Student: The target is Protein ApaG: MATQITDGVKVSVETVYQPEYSNPENEHFMFAYRITIENLGDYSVQLLRRHWHIFDSNGTHREVEGEGVVGQQPIIEPGEQHEYVSGCNLKSDMGTMGGTYQMLREFDGSLFEVNIPKFDLIAPHRLN

The starting nanobody, numbered sequentially like the target, is: QVQLQESGGGLVQPGGSLRLSCAASGFTINDASMSWVRQAPGEGREWVSVIWAGSGFTYYVDSVKGRFTIARDNVKNTLYLLMDSLKSDDTAVYYCAKAKDVNDPWDPEYWGQGTQVTVSS

Predicted starting complex, target first:
Amino acid sequence: MATQITDGVKVSVETVYQPEYSNPENEHFMFAYRITIENLGDYSVQLLRRHWHIFDSNGTHREVEGEGVVGQQPIIEPGEQHEYVSGCNLKSDMGTMGGTYQMLREFDGSLFEVNIPKFDLIAPHRLN
Amino acid sequence: QVQLQESGGGLVQPGGSLRLSCAASGFTINDASMSWVRQAPGEGREWVSVIWAGSGFTYYVDSVKGRFTIARDNVKNTLYLLMDSLKSDDTAVYYCAKAKDVNDPWDPEYWGQGTQVTVSS
């Protein structure tokens, strides 16, 4: 599990390799990741956009960005959290993900970026 | 050209079942991350379910877990949403969607025209 705090917003990531949804012979390595976003600050924040960097150990790098997470732009009240699960398919058995969320402070409408901690995507046999 | 055509919607009583279909053309459905997205009148879009390209890994929004099943038939090039134990809150237009990037199913590049599901006693 990787964790990082930016401006009172704590982002935690857990990853799990999905062997039943992977086929190494066809270059399909599926990973699930669960993200928890906790507002440790004093004011409501709203997640507006996501920006991901995805590195596959075959040398490819991809960026994806868009509005929200899992089709939502959650408002996270002080002391509350938002949790979601998504997935990433790599063509190799190892890679990384990381990025940022764009957040809105509700009380004054200002925007700020929250870091998503860089985390590894590693199939278990690779850890040997 | 890529086309997505939904069918199978209709009027059903609470507790009933429906199967939605989305016939895909212009691409191989297994090569794409596909979604069912619903929108009720006056509401935003809600991702109901996703199936990731190749792998068959799935996502369901909490309100439908255990009741809905996303599936694809690679021979017929068709996506399904099997809906059981339907509730009035499931009333919406249901859209089939194809993602631009297989690792970002939350950003569709192609949408079907939708099929209406109405759950009412």

Tutor: All structures and binding effects here are computed predictions, not measurements.

Student: Binder W52 in CDR2 rests against target M30, S86 and G87, hydrogen-bonding to G87's backbone. If W to Y at position 52 were the only replacement, would predicted binding stay the same?

Tutor: No, it would fall sharply. Tyrosine keeps M30 and the G87 bond, and hydrogen-bonds to S86 instead of packing there. The broader tryptophan ring probably fills this surface better. The starting design remains the template, our best so far.

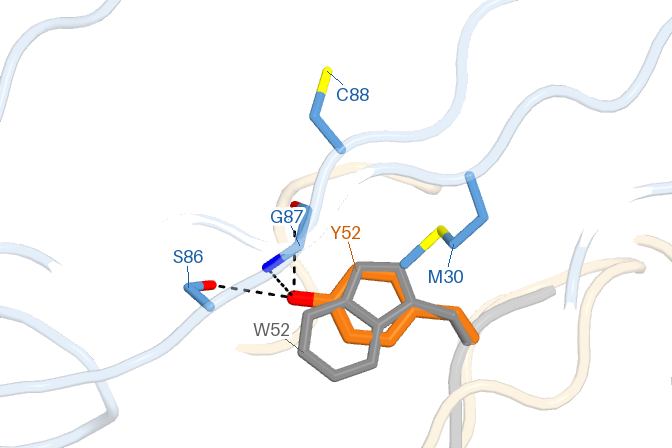
W to Y at position 52, with the old side chain gray, the new one orange, and target M30, S86, G87 and C88 blue. Only one of the repeated predictions is pictured each time, with dashes for its possible hydrogen bonds; a bond that most other predictions lack is treated as absent in the text.

Student: Binder I29 has no stable target contact, and G56 grazes target Y21. Do I to V at position 29 and G to D at position 56 impair predicted binding?

Tutor: No, they improve it, and both enter the template. D56 lies against Y21, and binder A53's backbone bonds to target N89, though binder S55 loosens from target M30. The new contacts may explain the gain, but neither replacement is isolated.

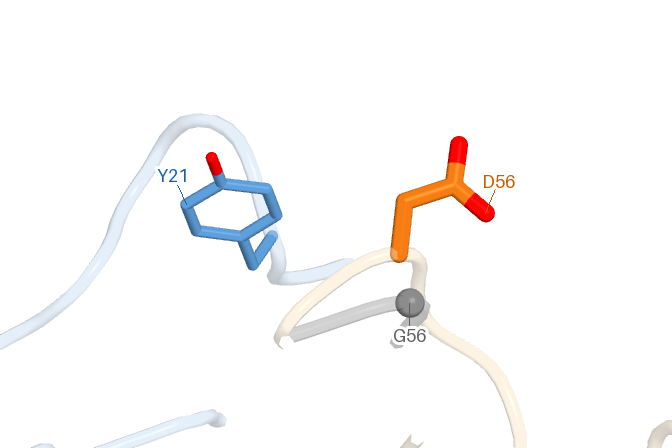
G to D at position 56, beside target Y21.

Student: Binder F57 in CDR2 nestles among target Q18, Y21, M30 and A32. Gain, loss or no change from F to R at position 57?

Tutor: A large predicted loss. Arginine bonds to Q18 and retains Y21 and M30, but loses A32. This largely nonpolar patch seems to prefer a ring to a flexible, charged chain.

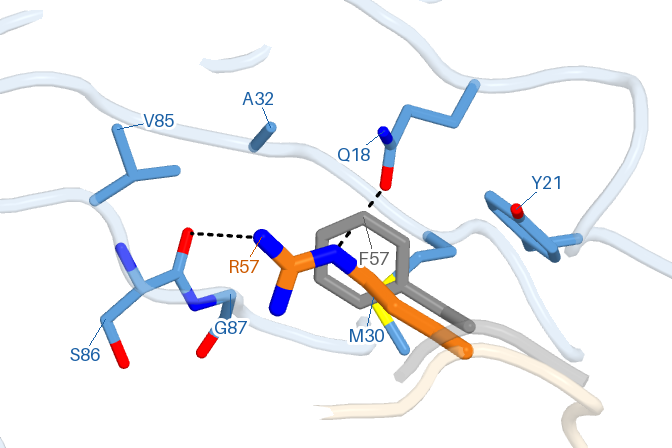
F to R at position 57, near target Q18, Y21, M30 and A32.

Student: Is W to L at position 52, replacing the ring on target M30, S86 and G87, predicted to gain affinity?

Tutor: No, it loses heavily, and the variant cannot be placed reliably. Leucine is hydrophobic but smaller, and its side chain cannot bond to G87, which may explain the loss.

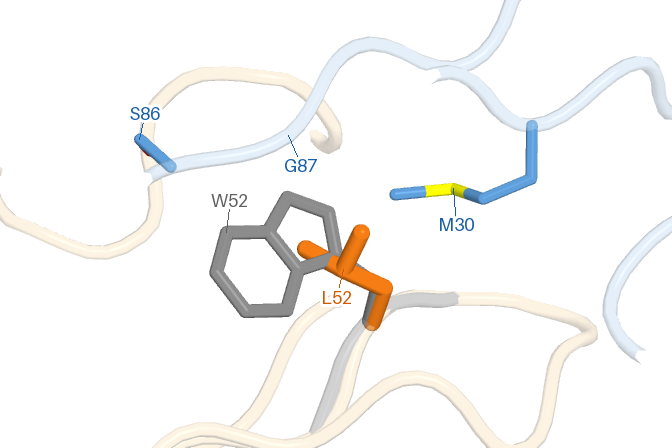
W to L at position 52, overlaid on the template's pose, with target M30, S86 and G87.

Student: Binder F57 covers the patch around target M30, while N103 in CDR3 touches target C88 and N89, bonding to the latter's backbone. Say whether F to D at position 57 with N to Y at position 103 raises predicted binding.

Tutor: It doesn't; it lowers it. The binder sits differently, with D57 touching and hydrogen-bonding to target H28, and Y103 finding no lasting partner. Losing the phenyl ring may contribute, but the effects cannot be separated.

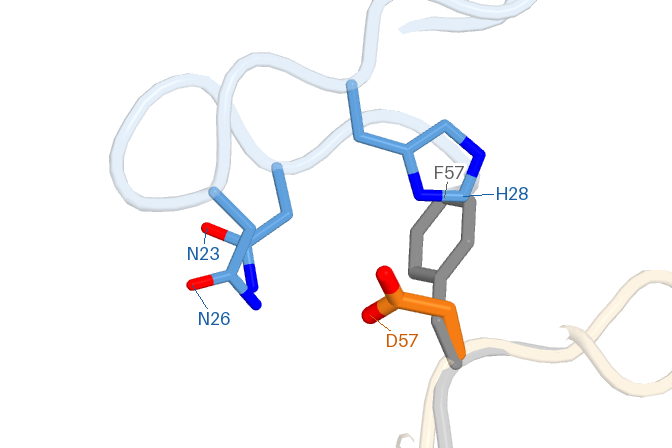
F to D at position 57, with the old binder overlaid on the new pose near target N23, N26 and H28.

Student: If F to G at position 57 alone removed the ring from target Q18, Y21, M30 and A32, would predicted binding hold?

Tutor: No, it would drop steeply. Glycine only brushes Y21, and binder W52 loses its packing with target S86 and its bond to G87. F57 therefore appears to support its neighbor as well.

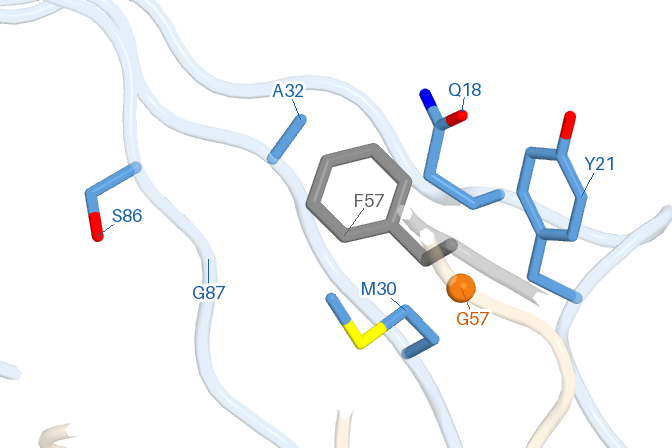
F to G at position 57, with target Q18, Y21, M30 and A32.

Student: Binder W106 in CDR3 lies against target V70 and hydrogen-bonds to S86. Does W to I at position 106 impair predicted binding?

Tutor: Yes, severely, and no dependable pose emerges. Isoleucine offers neither a broad ring nor a side-chain hydrogen-bond donor, and both may matter here.

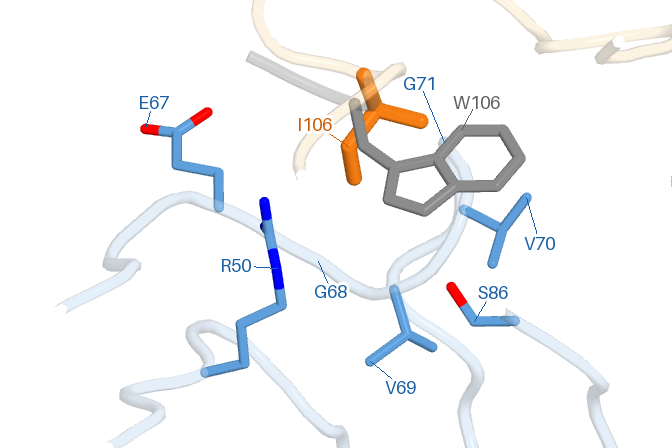
W to I at position 106, near target R50, V70, G71 and S86.

Student: Binder D101 forms a salt bridge with target R62 and touches V64, while W106 meets target V70 and S86. Gain, loss or no change from D to A at position 101 with W to G at position 106?

Tutor: A large predicted loss, with the binder's placement uncertain. A charge and a large ring disappear together, so either or both could be responsible.

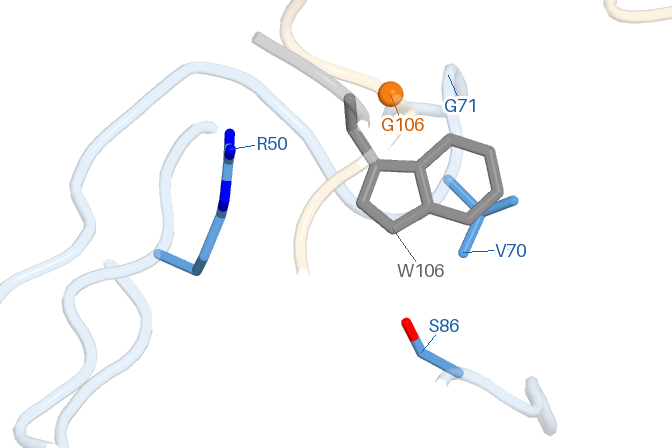
W to G at position 106, with target R50, V70, G71 and S86.

Student: Binder S55 skims target Y21 and M30, and N103 holds target C88 and N89. Is S to Y at position 55 with N to Y at position 103 a predicted affinity gain?

Tutor: No, it reduces affinity. Y55 meets target Y21, N23 and H28, bonding to N23, and Y103 reaches target I54, R62 and N89. However, binder A53, D56 and Y59 lose their respective contacts with target N89, Y21 and V70. The added bulk may displace existing interactions.

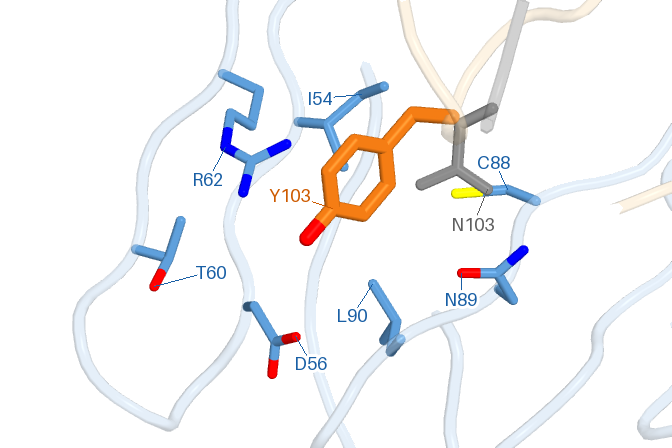
N to Y at position 103, near target I54, R62, C88 and N89.

Student: Binder D104 pairs with target R50 and touches V64, whereas S55 only skims target Y21 and M30. Say whether S to M at position 55 with D to Y at position 104 raises predicted binding.

Tutor: It doesn't; it lowers it greatly. Losing the salt bridge is a plausible cause, but with paired replacements and no trustworthy pose, that remains an inference.

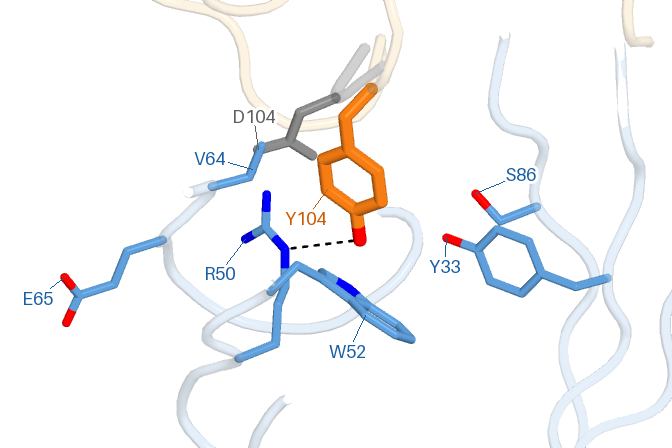
D to Y at position 104, among target Y33, R50, W52 and V64.

Student: If D to K at position 101, replacing the acid beside target R62 and V64, were the only difference, would predicted binding stay level?

Tutor: No, it would decrease sharply. Lysine bonds to target E63's backbone, but the salt bridge goes, as does binder A53's bond to target N89. A positive charge probably sits poorly beside R62.

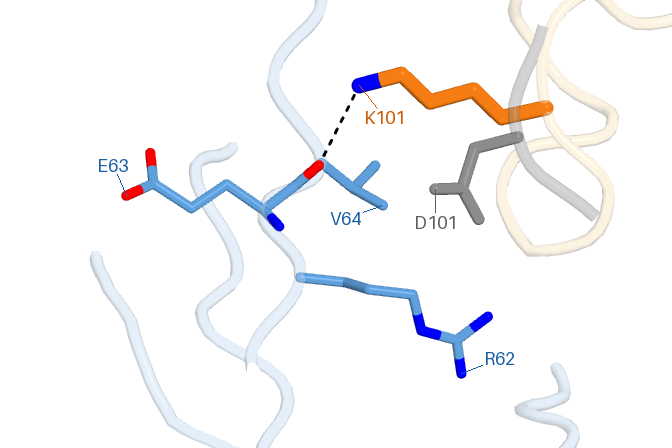
D to K at position 101, with target R62, E63 and V64.

Student: Do S to K at position 55, at the edge of target Y21 and M30, and D to R at position 101, replacing target R62's partner, impair predicted binding?

Tutor: Yes, greatly. K55 lies along target Y21 and S22, bonding to S22's backbone, but R101 scarcely reaches target E63, and binder A53 again loses its bond. This fits a preference for an acid at 101, though K55's share is unknown.

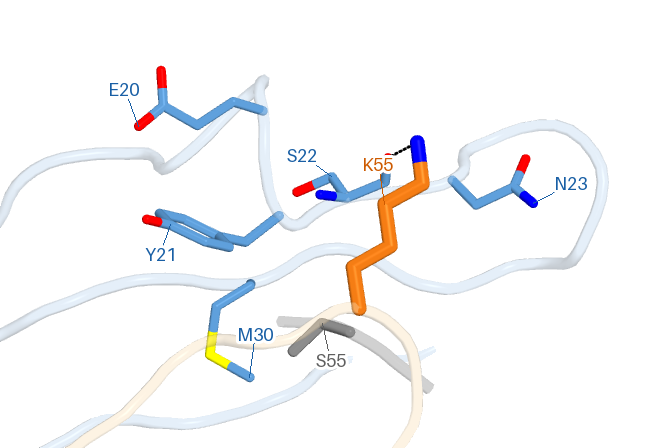
S to K at position 55, near target Y21, S22, N23 and M30.

Student: Gain, loss or no change from N to G at position 103, removing the side chain against target C88 and N89?

Tutor: A predicted loss. Glycine makes only glancing contact with target R62, G87, C88 and N89, and the bond to N89's backbone disappears. It probably leaves useful space unfilled.

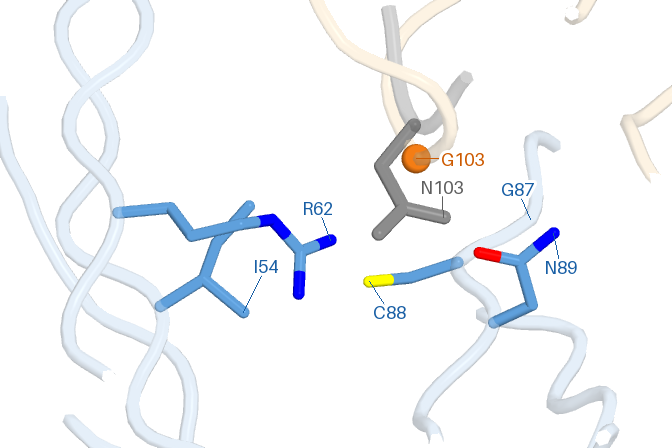
N to G at position 103, with target R62, G87, C88 and N89.

Student: Binder D56 leans on target Y21, and F57 on target Q18, Y21, M30 and A32. Is D to P at position 56 with F to M at position 57 expected to gain affinity?

Tutor: No, predicted affinity falls a long way. Proline keeps Y21, and methionine keeps all but Q18, while binder A53's bond to target N89 is lost. Proline may constrain the loop, or methionine may be a poor substitute for a flat ring.

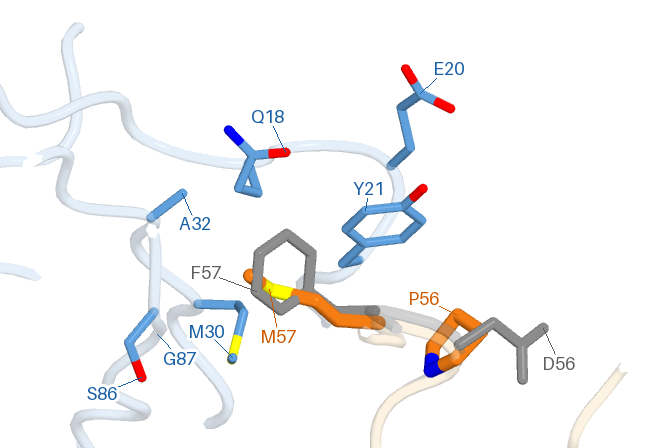
D to P at position 56 and F to M at position 57, near target Q18, Y21, M30 and A32.

Student: Binder N103 still touches target C88 and bonds to N89's backbone. Say whether N to V at position 103 raises predicted binding.

Tutor: It does, and valine joins the template. It settles against target I54 and R62, while binder D107 gains a salt bridge with target R50. Compact nonpolar packing and the new charge pair apparently outweigh the lost hydrogen bond.

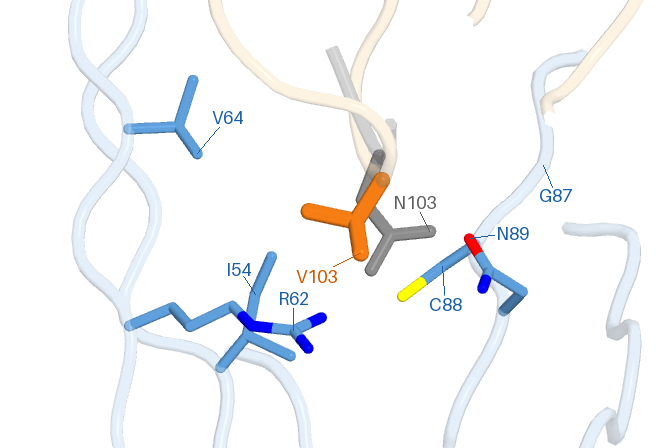
N to V at position 103, with target I54, R62, C88 and N89.

Student: Binder Y59 touches target V70, and D104 meets target R50 and V64. If Y to R at position 59 and D to E at position 104 were the only differences, would predicted binding be unchanged?

Tutor: No, it would decrease. R59 shifts to target V85, bonding to its backbone. E104 keeps R50 and V64, touches target W52, and bonds to target Y33 and S86. Binder W47 also gains target V70, and W106 gains target R50. These richer contacts do not explain the decline.

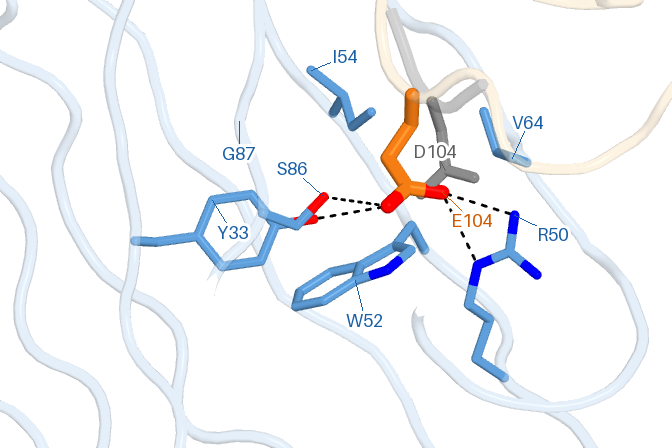
D to E at position 104, among target Y33, R50, W52, V64 and S86.

Student: Binder V103 rests on target I54 and R62, and D107 pairs with target R50. Do V to N at position 103 and D to N at position 107 impair predicted binding?

Tutor: Yes. N103 recovers target C88 and N89, but neutral N107 only grazes target R50 and E65, and binder S55 loses a bond to target Y21's backbone. Undoing the valine could account for this, so the cost of neutralizing 107 is unclear.

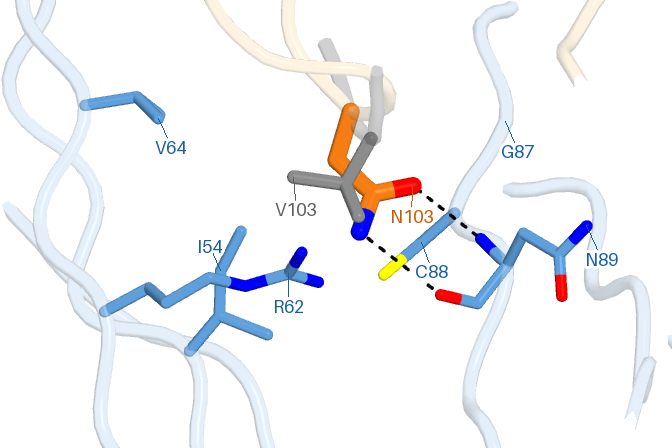
V to N at position 103, near target I54, R62, C88 and N89.

Student: Binder G54 lightly touches target H28, as V102 does target N89. Gain, loss or no change from G to N at position 54 with V to T at position 102?

Tutor: A predicted gain, and both are kept. N54 now rests against H28, while T102 still only brushes N89. The added packing is a plausible reason, though neither replacement is tested alone.

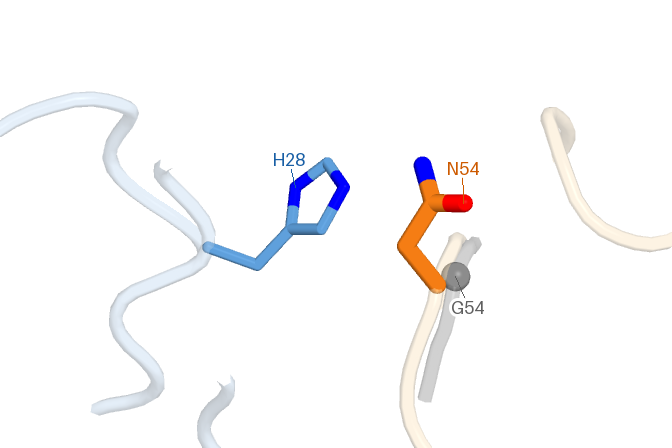
G to N at position 54, beside target H28.

Student: Which design is best overall?

Tutor: That last variant, which has a confidently modelled interface and is predicted to bind far better than the start. It carries V29, N54, D56, T102 and V103: QVQLQESGGGLVQPGGSLRLSCAASGFTVNDASMSWVRQAPGEGREWVSVIWANSDFTYYVDSVKGRFTIARDNVKNTLYLLMDSLKSDDTAVYYCAKAKDTVDPWDPEYWGQGTQVTVSS

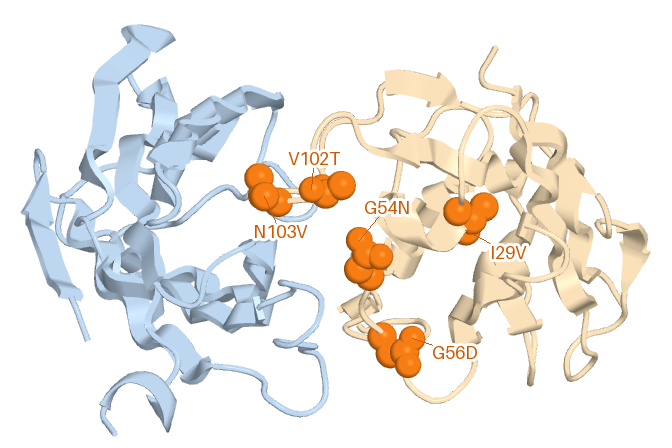
The final complex, with the target pale blue, the binder pale orange, and side chains that differ from the start as orange spheres.

Student: What does this target want from a binder?

Tutor: The predictions favor aromatic anchors: tryptophan at binder position 52 against target M30, S86 and G87, phenylalanine at 57 against target Q18, Y21, M30 and A32, and tryptophan at 106 against target V70 and S86. They also favor aspartate at 101 facing target R62, and compact, nonpolar valine at 103 beside target I54.

Aspartates at binder positions 104 and 107 appear to suit target R50, and binder N54 and D56 add packing on target H28 and Y21, although these positions change only in paired replacements.

The predictions argue against shrinking the anchors, placing a positive charge at 57 or 101, stripping the side chain from 103, or putting tyrosines at both 55 and 103. Extra contacts alone do not ensure better predicted binding.